Side-chain changes in a minibinder against a Streptomyces ATP/GTP-binding protein

The target is an ATP/GTP-binding protein from Streptomyces: MGILPRFDGDKAKPRGRDAEPKPDPAVVAQQVVRELVLPDPVIRTNPDQKHAQLVRVPTWMWLDPAMWRPVSKTAKVPGVSVTATAMPRSASWRMGDGETEVCEGSGTPYSSNFAADSSSPDCGHTYVRSSAGRLDDAYTVSVTVTWDVEWRGGGEQGLIPGLQTEAQMPLRVAEAQALVTA

The starting binder, our first baseline, is: SVEEVLEEIENSINSAFSTLRVLIIRYKEGGGINAEEKAEEILIVAKYVARQLKKLEKKLAREIKKEAKQ

This is the structural model for those sequences.
């Protein structure tokens, strides 16, 4: 089985195991990062996303905590082991009404223990216009989670910022009168 | 699943609670200004919540029957 053109002189013959140059950890890390599978965010709201939000009533947003967790992957090649860990850093919410909310974390789940008229302590939005007239009478709410990846291996380490995952959902926002027939 | 519908019911309760509490507080704190309009708003929202819970009741009944056959 010949190879055309054959560059046998271009193949470095491996020296014994103790003489083989080890792979560059940064190159192995780039491959590990390309192979990371980051979860899509899971959007939660209060009022619930299956029900209309009311104009001028605070909406709480958060992400299911199962998806707001570190994700790691390790590659082992002869001479080098590299582990990359992706950490979620922030969530940028496009609320569909032209506004963007940037949350530094996954948000606080709503509970009835909060004050009756309170906004979310860390991740919320209050709509001032209904979504009537939009496709399916709903805004499209989207969230982009930004992840930073740290990697370590072969006596080296690095940071790869700015990986992103996204999710979106419709969210109906209404004046009360529009709910008469809903 | 039954568990998924129970979660939807819980979320619906929280949604109704948060929304109605806000409207009721605004009614009480408004000093009578636009009281009739605010009361109508609360009634509309209360009726909407009742319809949503009725839908969830039917959904739960179906899921209970479906899981009983497993």
């Amino acid at each position: 089985m010949g190879i055309l053109p054959r560059f046998d002189g271009d193949k470095a013959k491996p020296r014994g195991r103790d003489a083989e140059p080890k792979p560059d950890p940064a190159v192995v890390a780039q491959q590990v990062v390309r192979e990371l599978v980051l979860p899509d965010p899971v959007i939660r709201t209060n009022p619930d996303q299956k029900h209309a939000q009311l104009v001028r009533v605070p909406t709480w947003m958060w992400l299911d905590p199962a998806m707001w967790r570190p994700v790691s992957k390790t590659a082992k090649v002869p001479g080098v082991s590299v582990t990359a860990t992706a950490m979620p850093r922030s969530a940028s919410w496009r609320m569909g009404d032209g506004e963007t909310e940037v949350c530094e974390g996954s948000g606080t789940p709503y509970s009835s223990n909060f004050a009756a008229d309170s906004s979310s302590p860390d991740c919320g939005h209050t709509y001032v216009r209904s979504s009537a007239g939009r496709l399916d009478d709903a805004y499209t709410v989207s969230v982009t989670v930004t992840w930073d990846v740290e990697w370590r291996g072969g006596g080296e380490q690095g940071l790869i910022p700015g990986l992103q995952t996204e999710a979106q959902m419709p969210l109906r926002v209404a004046e009360a009168q529009a709910l008469v027939t809903a | 699943s039954v568990e998924e519908v129970l979660e939807e019911i819980e979320n619906s309760i929280n949604s109704a609670f948060s929304t109605l509490r806000v409207l009721i507080i605004r009614y009480k704190e408004g000093g009578g200004i636009n009281a009739e309009e605010k009361a109508e708003e609360i009634l509309i929202v209360a009726k909407y919540v009742a319809r949503q819970l009725k839908k969830l009741e039917k959904k739960l009944a179906r899921e209970i029957k479906k899981e009983a056959k497993q």

All structures here, and all verdicts on whether a change helps, hurts or preserves binding, are computed rather than measured.

The first mutant makes two changes in binder helix 1, S15→E and V22→N. S15 hydrogen-bonds with target N46 and D48 and rests on P47, while V22 lies against target V57 and D117. Predicted binding is sharply reduced, and no reliable pose emerges. Glutamate may crowd the target loop, or asparagine may spoil a nonpolar contact, but their effects cannot be separated.

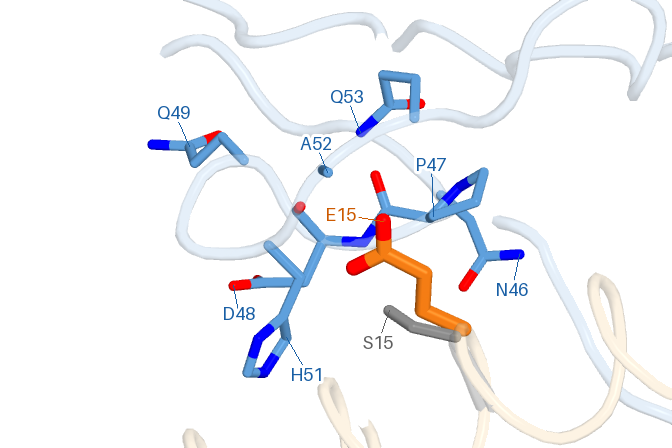
S15→E overlaid on the baseline pose near target N46, P47 and D48, with the old side chain gray, the new one orange and target residues blue. Throughout, dashed lines are the polar contacts of just the one model drawn; a bond that most other predictions lack is treated as absent in the text.

Next come S18→Y and R21→P, on the same helix. S18 hydrogen-bonds to target N46 and touches Y110; R21 bonds to the target backbone at S112 and F114 and leans on A116. This mutant ranks far lower, with its placement uncertain. Proline, which disrupts helices, is the natural suspect, though the pair does not isolate it.

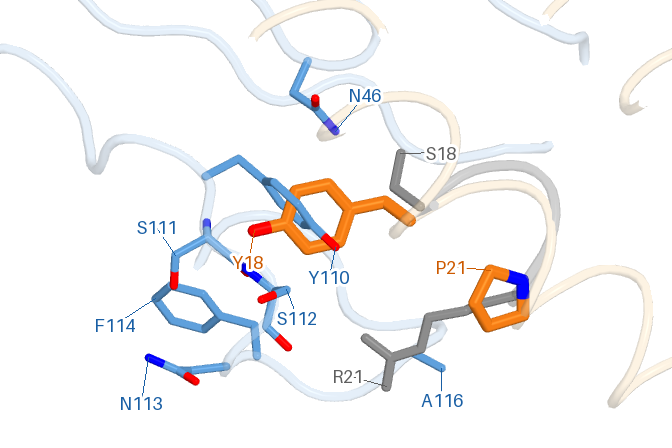
S18→Y and R21→P overlaid on the baseline pose near target N46, Y110, S112 and F114.

F17→R replaces a helix 1 ring that rests on target S112. The predicted effect is strongly negative, and the binder has no convincing pose. Losing a nonpolar contact with this loop may be more than the starting interface can absorb.

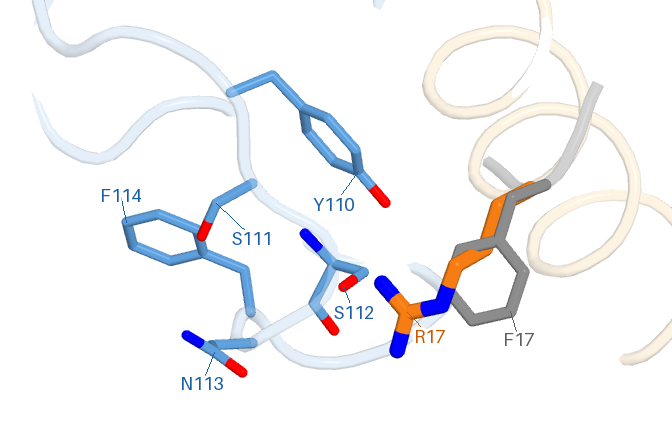
F17→R overlaid on the baseline pose beside target residues Y110 to F114.

In binder helix 2, K59→I removes a positive charge that sits near another, target K50. Predicted binding falls steeply, leaving no dependable pose. Relieving repulsion would ordinarily help, so the contacts do not explain this result.

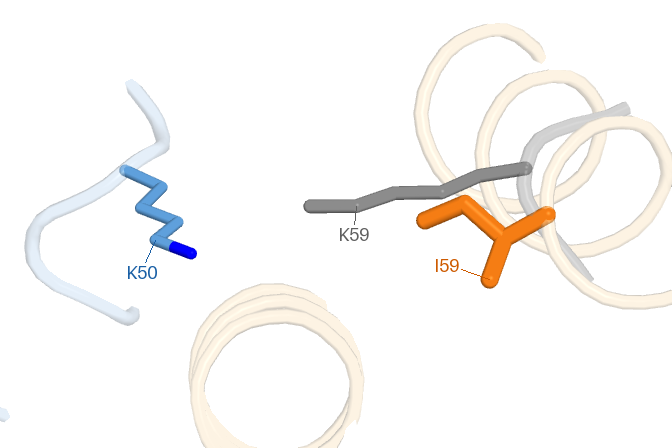
K59→I overlaid on the baseline pose near target K50.

Back in helix 1, I25→R alters a side chain that touches target A116. Predicted binding is essentially unchanged, and the starting design remains the baseline. Arginine hydrogen-bonds to the A116 backbone, apparently a fair trade for the lost packing.

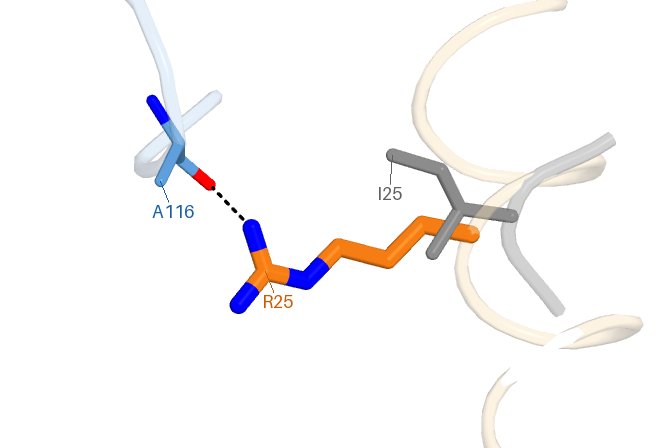
I25→R beside target A116.

The next mutant combines N14→F with F17→R. In helix 1, N14 lies against target Y110 and F17 against target S112. Predicted binding is improved, and the pair enters the baseline. F14 keeps the Y110 contact, while R17 only grazes S112. Binder S15 loses its bond to target N46, and binder Y48 its contacts with target H51 and A52. Since F17→R alone ranks far lower, the gain points to F14, whose ring plausibly suits the aromatic Y110.

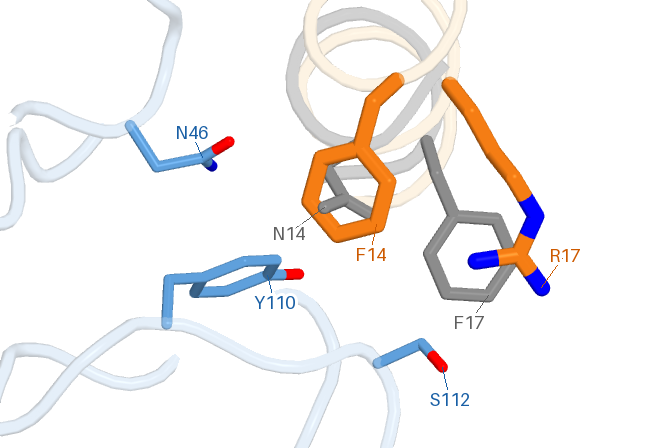
N14→F and F17→R with target N46, Y110 and S112.

E41→F changes a helix 2 residue that sits against target A176. It ranks far below the baseline and cannot be placed with confidence. A rigid ring may fit poorly against this target helix, where flexible glutamate can turn its charge toward water.

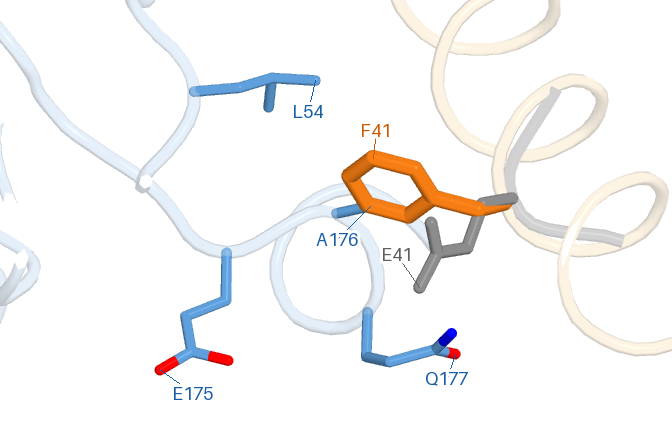
E41→F overlaid on the baseline pose near target L54, E175, A176 and Q177.

I25→R returns on the current baseline, where the isoleucine touches target A116 and D117. The predicted effect is about neutral, so I25 stays. Arginine lies along A116 and bonds to its backbone, and binder F14 picks up target S111, seemingly just enough to offset what isoleucine supplied.

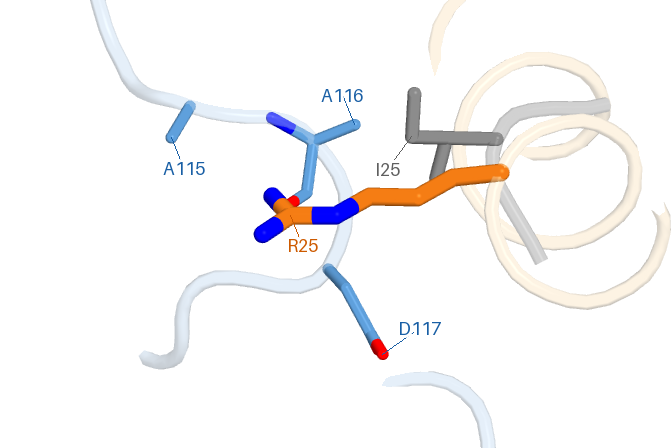
I25→R with target A115, A116 and D117.

Now S18→Y appears alone, replacing the serine that bonds to target N46 and touches Y110. It ranks about level with the baseline and is not kept. Tyrosine spreads over target N46, P47, V57 and Y110 and bonds to the P58 backbone. However, the N46 hydrogen bond goes, binder V22 loses target D117, and binder R51 loses its bond to target V180. Gains and losses may cancel. This tolerance also strengthens the case against proline in the earlier pair.

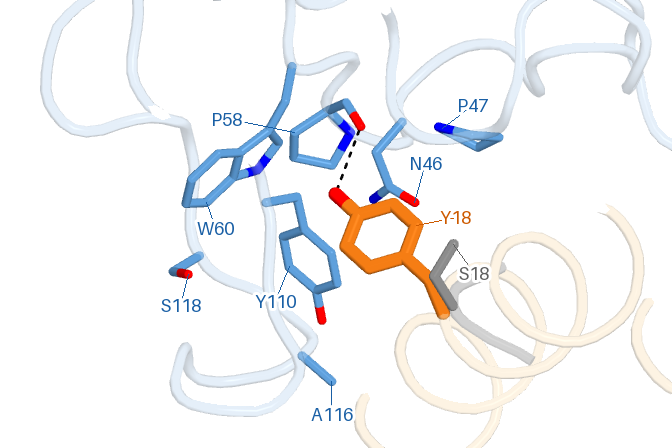
S18→Y among target N46, P47, P58 and Y110.

Another helix 1 mutant pairs E8→Y with S15→Q. E8 forms a salt bridge with target K50, while S15 touches target P47 and H51 and bonds to the D48 backbone. Predicted binding is greatly reduced, with no trustworthy pose. Both mutants that enlarge S15 fare badly, suggesting a tight space, but each carries a second change, and here the missing salt bridge could also matter.

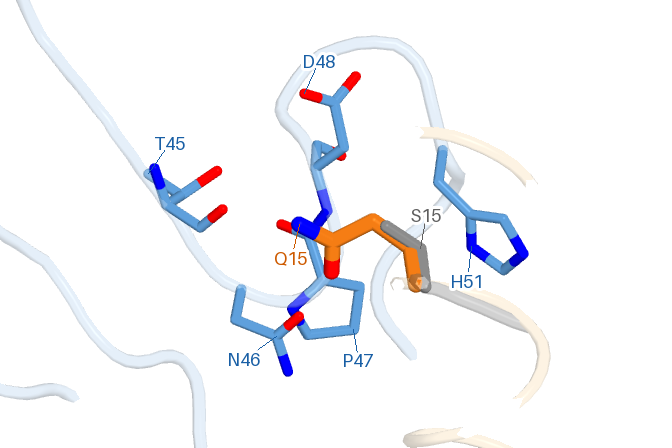
S15→Q overlaid on the baseline pose near target N46, P47, D48 and H51.

R21→A trims a helix 1 arginine that hydrogen-bonds to target Y110 and the backbone of S112 and F114, and also touches A116. The predicted effect is strongly positive, and this becomes the baseline. Alanine nestles against target A116 and D117. Binder F14 extends to target S111 and S112, and binder E7 gains a salt bridge to target R44, although binder S15 and I25 lose target H51 and A116, respectively. A small, helix-friendly residue probably lets the helix settle better against this loop, outweighing the lost hydrogen bonds.

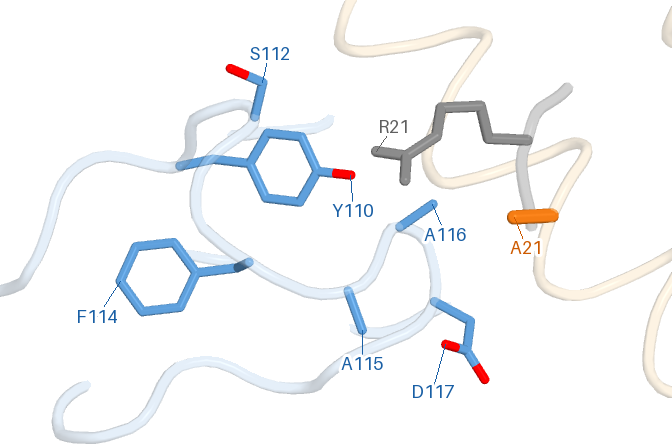
R21→A with target Y110, S112, F114, A116 and D117.

F14→N restores the starting residue in place of the ring that spans target Y110, S111 and S112. Predicted binding holds roughly steady, and F14 is retained. Asparagine touches only Y110. The ring's advantage therefore seems to depend on its neighbors, fading once binder A21 is present.

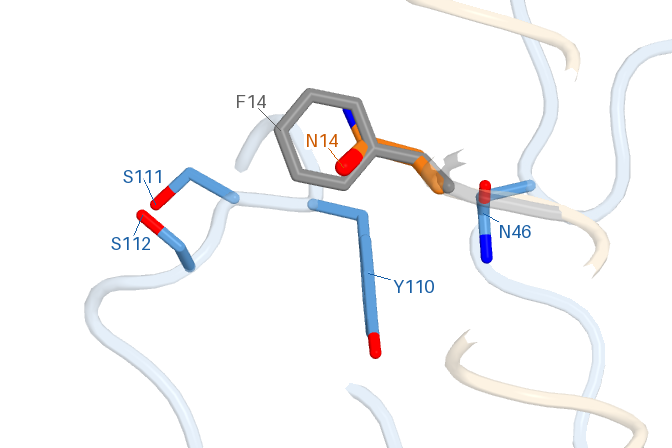
F14→N beside target Y110, S111 and S112.

In helix 2, Y48→W replaces a tyrosine that bonds to the target A52 backbone and lies on L179 and A182. The ranking hardly moves, and Y48 stays. Tryptophan gives up the hydrogen bond but covers target H51, A52, L179 and A182, suggesting that either large aromatic can fill this site.

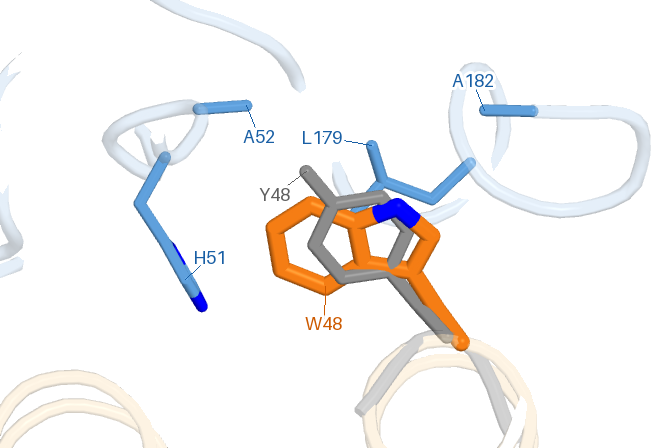
Y48→W among target H51, A52, L179 and A182.

A21→K puts a long, positive side chain where alanine meets target A116 and D117. Predicted binding is reduced, so alanine remains. Lysine touches A116 but forms no salt bridge with D117. Binder S15 loses its backbone bond with target N46, though binder R51 gains contact with target A182. As with arginine, the length may keep the helix from seating well.

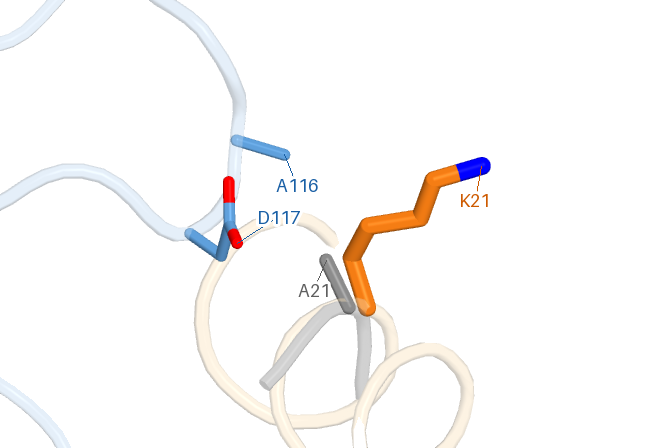
A21→K beside target A116 and D117.

I25→R is tried with A21 in place, where isoleucine touches only target D117. Predicted binding is much the same, and the change is set aside. Arginine keeps that contact and adds a salt bridge to D117, perhaps worth little because water competes for both charges.

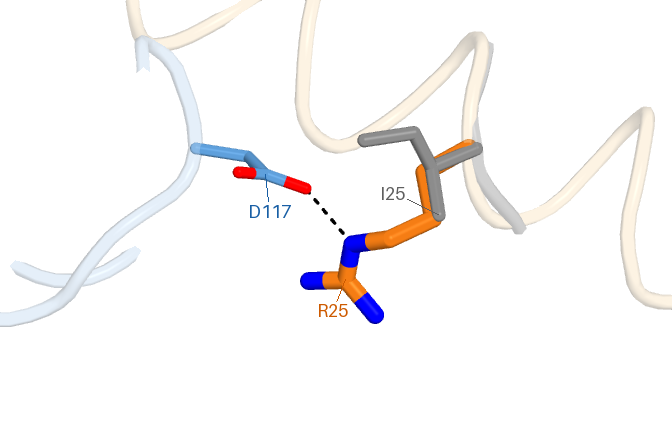
I25→R beside target D117.

V49→Y changes a helix 2 valine that has no consistent contact with the target. The mutant ranks higher and becomes the baseline. Tyrosine reaches target H51, binder S12 gains a hydrogen bond to the same histidine, and a like-charge approach between binder R26 and target R56 disappears. That approach also vanishes in mutants that rank no higher, so holding H51 from both helices is the likelier reason.

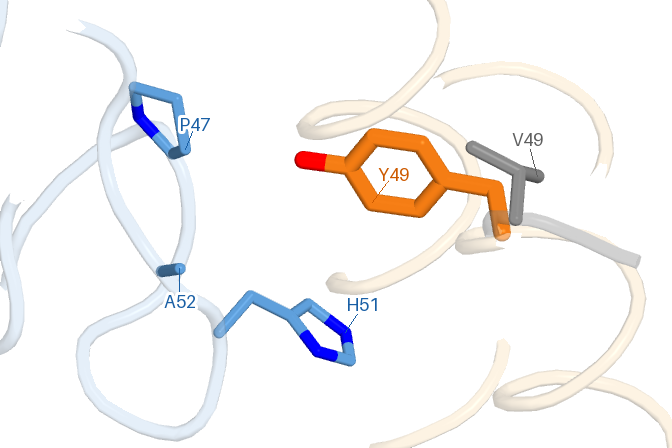
V49→Y with target P47, H51 and A52.

E7→S and E8→D alter helix 1 glutamates that form salt bridges with target R44 and K50, respectively. The predicted effect is close to neutral, and neither is adopted. S7 makes no lasting contact, D8 preserves the K50 bridge, and binder K59 is no longer close to K50. The R44 bridge may be dispensable, or reduced repulsion may compensate for it.

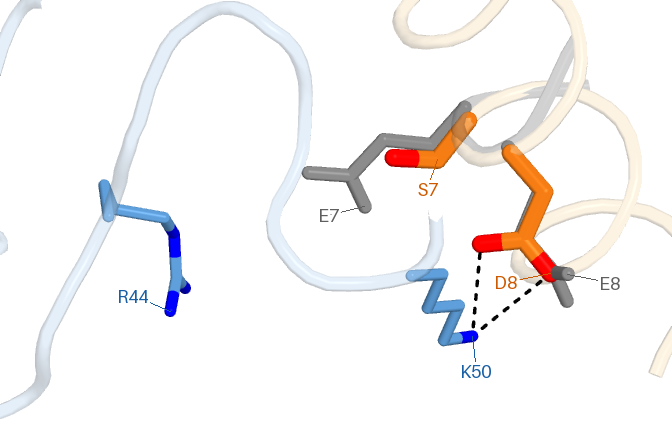
E7→S and E8→D with target R44 and K50.

The best design overall carries N14→F, F17→R, R21→A and V49→Y. It ranks far above the start and has a confidently predicted interface.

Its sequence is: SVEEVLEEIENSIFSARSTLAVLIIRYKEGGGINAEEKAEEILIVAKYYARQLKKLEKKLAREIKKEAKQ

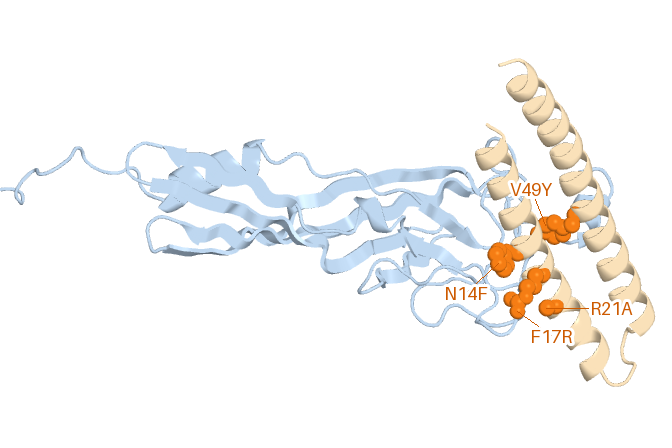
The final complex, with the target pale blue, the binder pale orange and the side chains that differ from the start as orange spheres.

Along the target loop from Y110 to D117, the predictions favor alanine at binder position 21 over long, positive side chains, and proline is best avoided. Phenylalanine at 14 helps while R21 is present and matters less afterward. Arginine at 17 is harmful as a lone change, yet in the best design it meets target Y110, F114 and A116, former partners of binder R21. Position 18 accepts serine or tyrosine, and 25 accepts isoleucine or arginine.

Around target N46 to A52, the predictions favor tyrosine at binder 49, which joins binder S12 on target H51, and a large aromatic at 48. A small serine at 15, an acid at 8 facing target K50 and valine at 22 against target V57 are prudent to keep, though that evidence comes from paired changes. Binder T19 and L23 on target L54, and binder I44 and R51 on target L179 and V180, also carry the modelled interface but are untested. Finally, the predictions argue against phenylalanine for binder E41 or isoleucine for binder K59, favoring the original charged residue at each.